The binder covers a largely hydrophobic patch of helices and adjoining loops, with some charged side chains among them, on a hemerythrin-like domain-containing protein from Pleosporales. It is a 65-residue helical minibinder. All structures and effects on binding described here come from computation, not from experiments.

Target sequence: MMPVATRNADGSWPLMETPSAKKDVSTHPAHHIANEMSFAHNAMIRGLNALYLQSPHIPPSTHLASDFLFFAASWSAWVLHHHILEETQMFPGFESVPGVPEGFLQGNVEQHHAFSAGLEEFNEWVRTTGRDAYDGIELRRLIDKFADPLYEHLNAEIPTLWALDCVSATHSAQLLQVYKDCEKEAAKQDPFVVPPMVMGLCDATFQGGNDWPRMPFGAAWVIYWVLGWRHRGAWRFLPSDGYRRPRALAFLGKK

Starting binder: MSDDDLMDLFRAVIRMLSREIDKARKNYPPGDAAARKLIRQLKEFKEFLEFVLPNIEDYVRKQRQ

Predicted complex (target, then binder):
């Protein structure tokens, strides 16, 4: 079990080192899966940091506050859906592959319980709070109820997924199929929210670079300019542009 | 742009991509590596749109209930 990392001086959470930064991830499907998941988890951490760092600087009773609440609701719903999909489909699917010990992923399910109630409370609050009642200090307080156990879980899962390399070459393709089926299910989320948000949460330049999520030629343009247009005000808070290139957060208390 | 206009746009682009793929397969010799790459790119983009369009349709339908 990895120790809980100390927060940065500004209260934000450090990004995790990705397997591909130091290792060959192409030898076993479990290594590829762990690596892909690390990119998704870093995107979640970047969203957490964007919410935490900017929330005190968003004035109540503004369209900006409405858009920030929408970003917060979108992020938290995405993170909740991710972990529900893990519990209902991905982890049972992995445990059904020959060679995976019974209960191999039970520790990760237990970690979900440590943060899920707090994350659900946060999601409910941001969904039901109007811009006139927006309070960035209260938003941070609610984040503090779930974020450390969430962060610990996001880090701890990666080595566990890597260790699915206990599955022999005869059956290892079944791991990849489970993962691919879950990616397909995750992609059925709100097309006007999840694709544009996730692209703006990614950092394609982190450490050794990455192309997660993998997109066909032209897809990023459609996601950013077409699908992202509907809620474009909410995407102002994202730590990357629509092409996964990092940028400074826009609302850090500038004069 | 209305949601109906957006869905119609996706349908029109999918039809256009189908036509361009067919033209490319007809007009280039077998084994042309550049043509095969272009066809693959067009097919992948078309498949992306074909995946997204039902999700848009489902979302719009739920909002109208």
């Amino acid at each position: 079990m990895m120790p809980v990392a100390t927060r940065n001086a500004d209260g934000s959470w450090p990004l995790m080192e990705t397997p591909s930064a130091k290792k060959d991830v192409s030898t076993h499907p479990a290594h590829h899966i762990a690596n892909e998941m690390s990119f998704a988890h870093n995107a979640m951490i970047r969203g957490l940091n964007a919410l935490y760092l900017q929330s005190p600087h968003i004035p109540p009773s503004t369209h900006l506050a409405s858009d920030f609440l929408f970003f917060a609701a979108s992020w938290s719903a995405w993170v909740l859906h991710h972990h529900i999909l893990e519990e209902t489909q991905m982890f049972p699917g992995f445990e059904s592959v020959p060679g995976v010990p019974e209960g191999f992923l039970q520790g990760n399910v237990e970690q979900h319980h440590a943060f899920s109630a707090g994350l659900e409370e946060f999601n409910e609050w941001v969904r039901t709070t109007g811009r006139d009642a927006y309070d960035g200090i209260e938003l941070r307080r609610l984040i503090d109820k779930f974020a450390d156990p969430l962060y610990e879980h996001l880090n701890a899962e990666i080595p566990t997924l890597w260790a699915l390399d206990c599955v022999s070459a005869t059956h290892s393709a079944q791991l990849l199929q489970v993962y691919k089926d879950c990616e397909k299910e995750a992609a059925k989320q709100d097309p006007f929210v999840v694709p544009p948000m996730v692209m703006g949460l990614c950092d394609a330049t982190f450490q050794g670079g990455n192309d997660w999520p993998r997109m066909p030629f032209g897809a990023a343009w459609v996601i950013y300019w077409v699908l992202g247009w509907r809620h474009r005000g909410a995407w102002r808070f994202l730590p990357s542009d629509g092409y996964r290139r990092p940028r400074a957060l826009a609302f850090l208390g500038k004069k | 742009m209305s949601d109906d206009d957006l869905m119609d746009l996706f349908r029109a682009v999918i039809r256009m991509l189908s036509r361009e793929i067919d033209k490319a397969r007809k007009n280039y010799p077998p084994g042309d590596a550049a043509a095969r790459k272009l066809i693959r790119q067009l097919k992948e983009f078309k498949e992306f749109l074909e995946f997204v369009l039902p999700n848009i349709e489902d979302y719009v339908r739920k909002q109208r209930q």

Each variant is built on the best design so far, which I call the baseline, and is compared with it. Substitutions are always in the binder.

Phe45Met changes a residue in the binder's second helix whose ring lies against the target's Gly218 and Val222. Computed binding goes down, so Phe45 stays. The variant has no reliably predicted placement on the target, which leaves only the old contacts to reason from. Glycine exposes backbone that a flat ring can cover, and a flexible methionine may cover it less well.

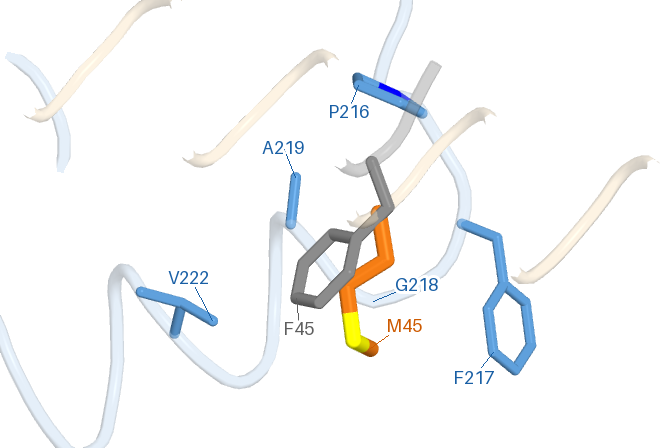
Phe45Met beside target residues Pro216 to Ala219 and Val222, with the old side chain in gray, the new one in orange and the target's residues in blue. Throughout, dashed lines are the polar contacts of just the one model drawn; the discussion ignores those that don't recur across predictions.

One turn along, Phe48Met replaces a ring that rests on the target's Ala219, Val222 and Ile223. This variant is predicted to bind far more weakly and is dropped. Its position on the target is also uncertain. Since methionine is nonpolar too, the site probably needs breadth and rigidity as well as hydrophobicity.

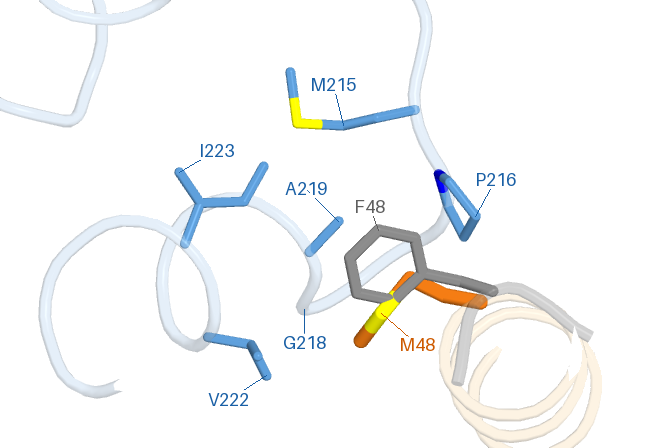
Phe48Met, with target residues including Met215, Ala219, Val222 and Ile223.

Asn55Leu alters a second-helix residue that hydrogen-bonds to the backbone of the target's Ala187 and touches its Pro191. The substitution is predicted to stabilize the complex and becomes part of the baseline. Leucine gives up the hydrogen bond and sits against the target's Lys188 and Pro191. Elsewhere, binder Phe51 reaches target Lys184 and binder Tyr59 hydrogen-bonds to target Arg230, while binder Ile56 loses touch with Pro191. A proline ring and the hydrocarbon stem of a lysine plausibly suit a nonpolar partner, and leucine also favors a helix more than asparagine does.

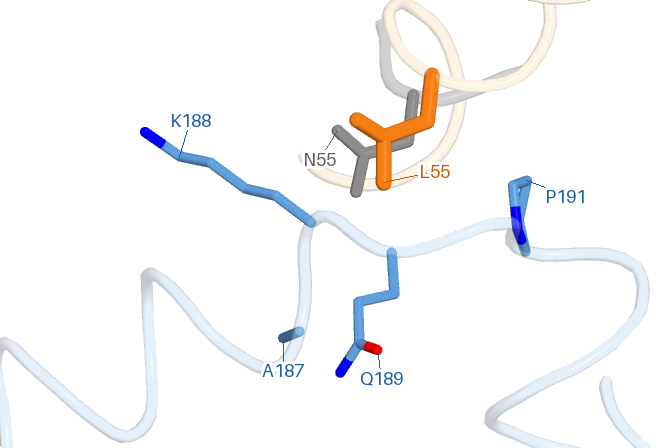
Asn55Leu next to the target's Ala187, Lys188, Gln189 and Pro191.

Phe51Leu swaps out the second-helix ring that now meets the target's Lys184 and Ala187. The result is expected to be a weaker binder, and Phe51 is kept. Leucine only grazes Ala187, which suggests that it is too short to lie along this target helix.

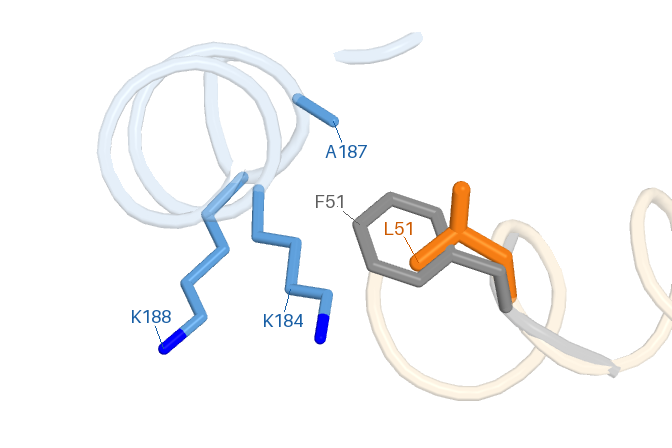
Phe51Leu with the target's Lys184, Ala187 and Lys188.

Phe48Asp puts a carboxylate in place of the ring contacting target Ala219, Val222 and Ile223. Computed binding goes down sharply, and the baseline stands. No dependable bound arrangement emerges. Aspartate would likely leave much of this nonpolar surface uncovered, and burying its charge there would be costly.

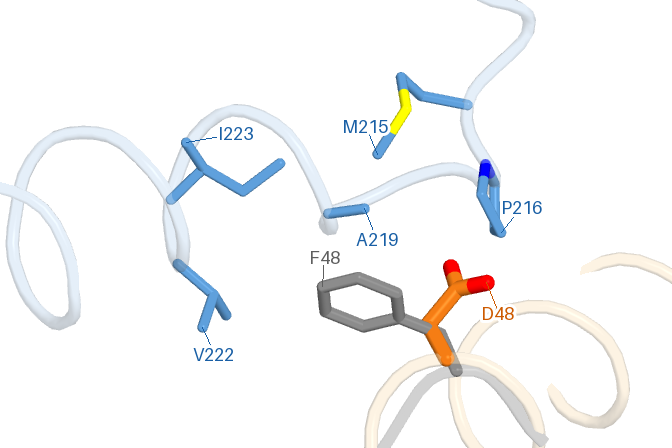
Phe48Asp, overlaid on the earlier design's pose, with the target's Met215, Pro216, Ala219, Val222 and Ile223.

Arg36Gln falls earlier in the second helix, where arginine makes no lasting contact with the target. Predicted binding is essentially unchanged, so Arg36 remains. Glutamine does not engage the target either, as would be expected of a position outside the interface.

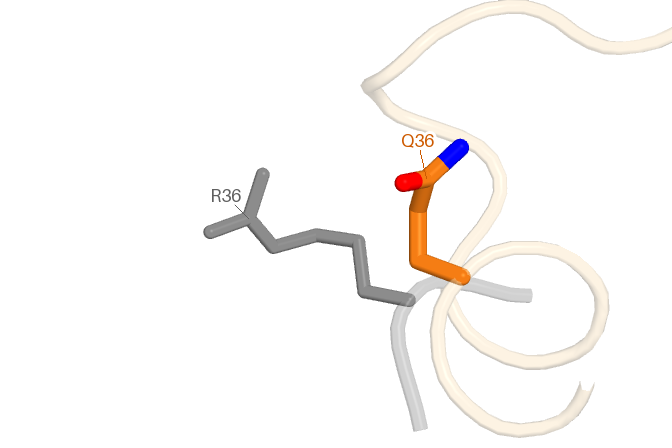
Arg36Gln, with no target residue near enough to be drawn.

Phe45Val places a branched aliphatic residue where the ring covers target Gly218 and Val222. This is predicted to destabilize the complex greatly and is not kept. The variant cannot be placed with confidence. Valine has little reach and is a poor helix former, either of which might explain why it fares worse than methionine.

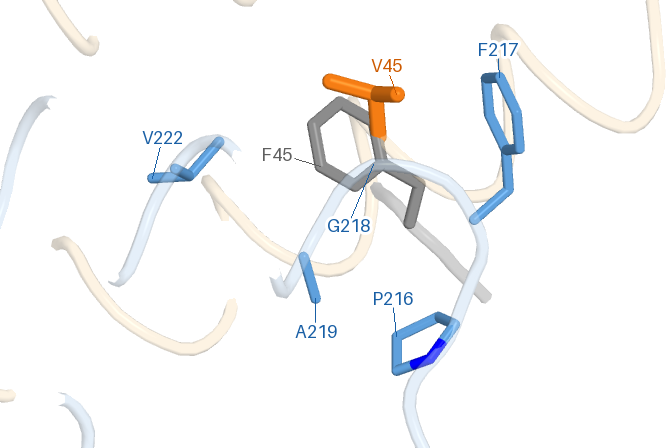
Phe45Val near the target's Pro216, Phe217, Gly218, Ala219 and Val222.

Phe48Trp exchanges the ring on target Ala219, Val222 and Ile223 for an indole. The variant is predicted to bind more tightly, and the baseline now carries both Trp48 and Leu55. Tryptophan keeps the old contacts and extends to Met215 and Pro216 in the neighboring target loop. Binder Phe10 also picks up target Val222, and binder Ile56 regains target Pro191. Taken with the methionine and aspartate results, this points to a broad hydrophobic site that favors a large aromatic face.

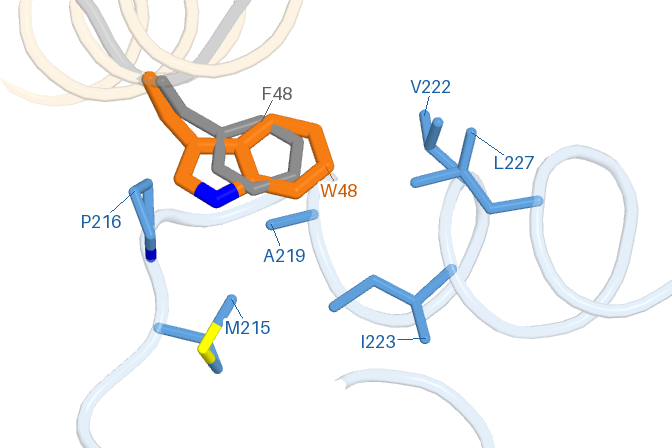
Phe48Trp among the target's Met215, Pro216, Ala219, Val222, Ile223 and Leu227.

Phe45Arg brings a long, positively charged side chain to the position over target Gly218 and Val222. A much weaker binder is expected, so the baseline keeps its phenylalanine. Arginine contacts the target's Phe217 instead of the former partners. Methionine, valine and arginine differ widely, and the simplest reading is that none reproduces the fit of a flat, nonpolar ring.

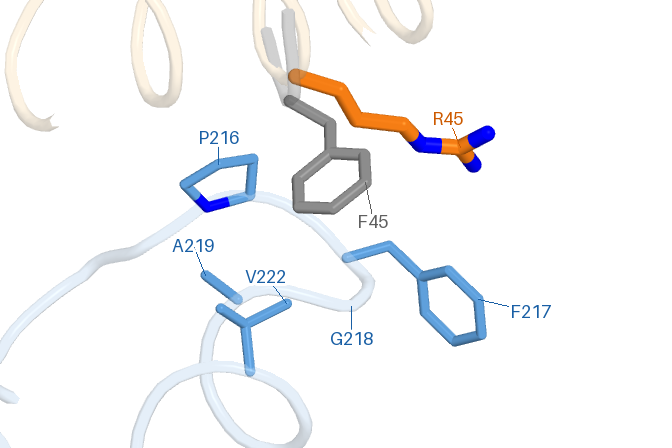
Phe45Arg alongside target residues Pro216 to Ala219 and Val222.

Leu55Pro changes the leucine lying against target Lys188 and Pro191. There is a steep fall in computed binding, and Leu55 stays. The new proline makes only glancing contact with the target's Ala187 and Pro191. Proline also lacks the backbone NH needed for helical hydrogen bonding, so it may distort this stretch of the binder.

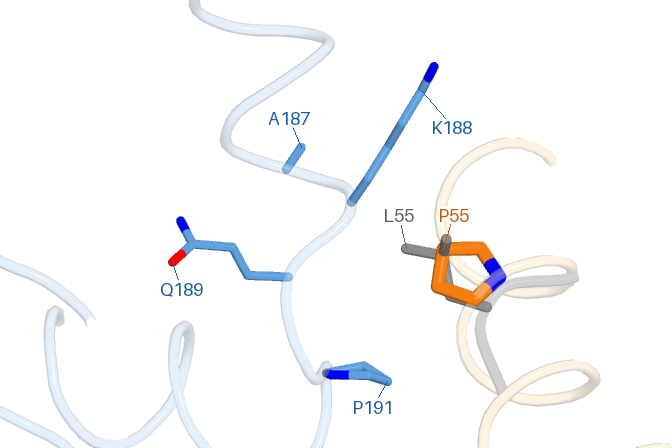
Leu55Pro with the target's Ala187, Lys188, Gln189 and Pro191.

Phe51Leu comes up again, now in the Trp48 baseline, where the Phe51 ring spans target Lys184, Ala187 and Lys188. It is predicted to bind more weakly and is set aside. Leucine holds no consistent contact with the target, and binder Ile56 loses target Pro191. The larger ring at position 48 apparently does not make Phe51 dispensable.

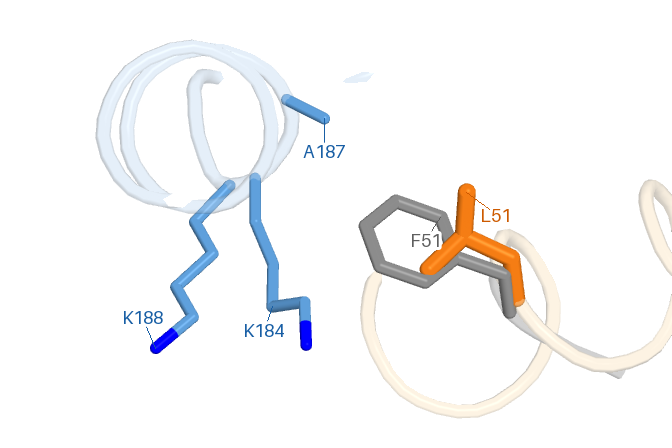
Phe51Leu in the Trp48 background, beside the target's Lys184, Ala187 and Lys188.

Phe51Ile replaces the same ring, on target Lys184, Ala187 and Lys188, with leucine's beta-branched isomer. Computed binding goes down, leaving the baseline as it is. Isoleucine likewise fails to stay in touch with the target. Moving the branch point does not help, so what is missing is probably the ring's reach across the alanine and the lysine stems.

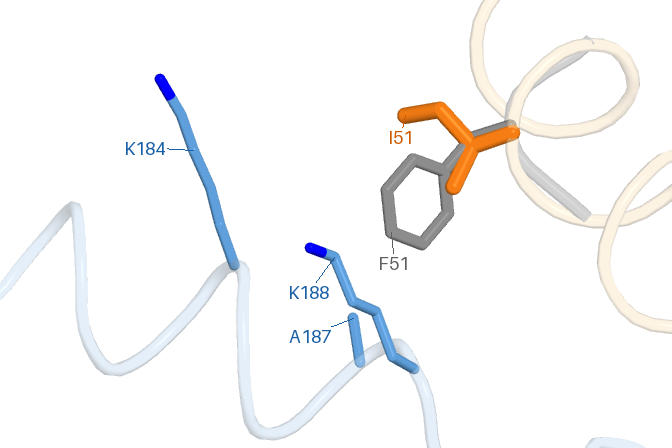
Phe51Ile facing the target's Lys184, Ala187 and Lys188.

In the binder's first helix, Leu6Phe changes a residue that leans on the target's Phe192. The substitution is predicted to destabilize the complex severely, and Leu6 is retained. Yet phenylalanine keeps Phe192 and adds target Val226, while binder Phe10, Phe45 and Ile56 gain contacts with target Val226, Phe217 and Leu227, respectively. These contacts do not explain the loss. The bulkier ring might strain the packing, but the safer lesson is that touching more of the target need not improve predicted binding.

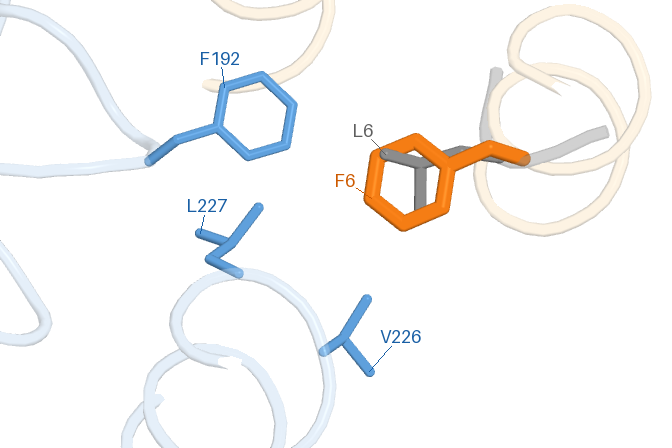
Leu6Phe with the target's Phe192, Val226 and Leu227.

Leu55Val shortens the side chain that meets target Lys188 and Pro191. Computed binding holds about level, and the baseline keeps leucine. Valine touches the same partners, so this position seems to tolerate some variation in nonpolar size, provided the helical backbone is preserved.

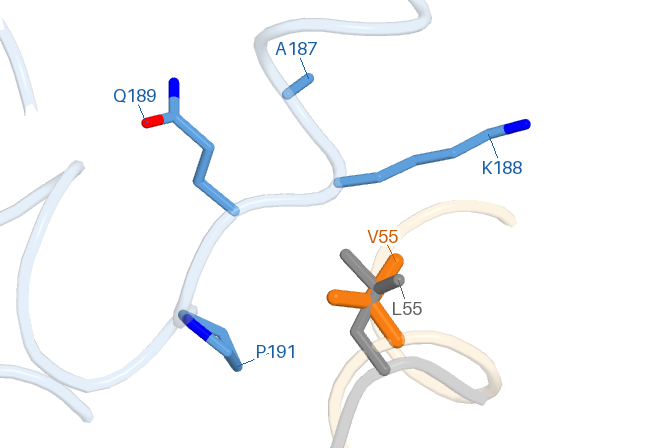
Leu55Val beside the target's Ala187, Lys188, Gln189 and Pro191.

Tyr59Ala, toward the end of the second helix, trims a ring that contacts the target's Asp190 and Phe192 down to a methyl group. This variant is expected to be a stronger binder and becomes the baseline. Alanine still touches Phe192 but no longer Asp190, and binder Ile56 gains target Leu227. Removing bulk may let the helix settle better or leave the aspartate more exposed to water. The Leu227 contact is not a sufficient explanation, since it also appears with Leu6Phe.

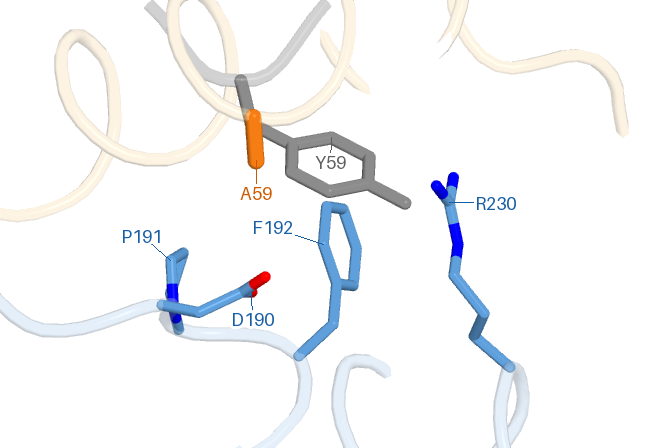
Tyr59Ala near the target's Asp190, Pro191, Phe192 and Arg230.

The best design overall combines Phe48Trp, Asn55Leu and Tyr59Ala. It is predicted to bind far more tightly than the starting binder, and its interface is modelled with confidence.

Final binder: MSDDDLMDLFRAVIRMLSREIDKARKNYPPGDAAARKLIRQLKEFKEWLEFVLPLIEDAVRKQRQ

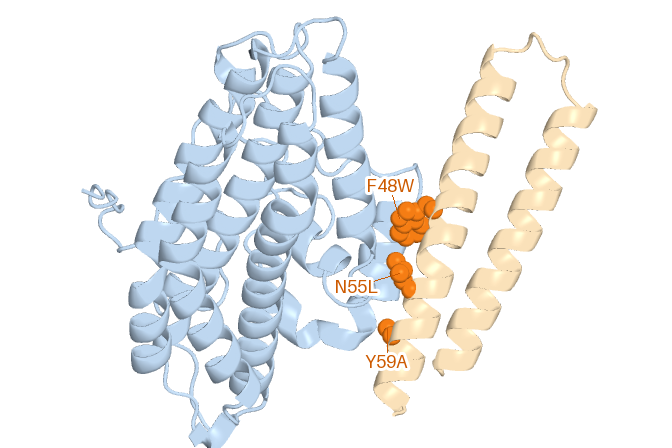
The whole final complex, with the target in pale blue, the binder in pale orange and the Phe48Trp, Asn55Leu and Tyr59Ala side chains as orange spheres.

For this target, the predictions favor a hydrophobic face on the binder's second helix, built around aromatic residues at positions 45, 48 and 51. Phe45 covers target Gly218, Ala219 and Val222. Trp48 bridges from the target's Met215 and Pro216 to its Ala219, Val222 and Ile223, and Phe51 lies along target Lys184, Ala187 and Lys188.

Farther along the helix, the favored side chains are smaller and nonpolar: leucine or valine at 55 against target Lys188 and Pro191, and alanine at 59 against target Phe192. Between them, binder Ile56 contacts target Pro191, Phe192 and Leu227. The target's Arg230 takes a salt bridge from binder Asp3 and a hydrogen bond from binder Gln63, although no variant tests positions 3, 56 or 63.

The predictions argue against replacing the aromatic residues with aliphatic ones, putting aspartate at 48 or arginine at 45, introducing proline at 55, and enlarging binder Leu6, which rests on target Phe192, to phenylalanine.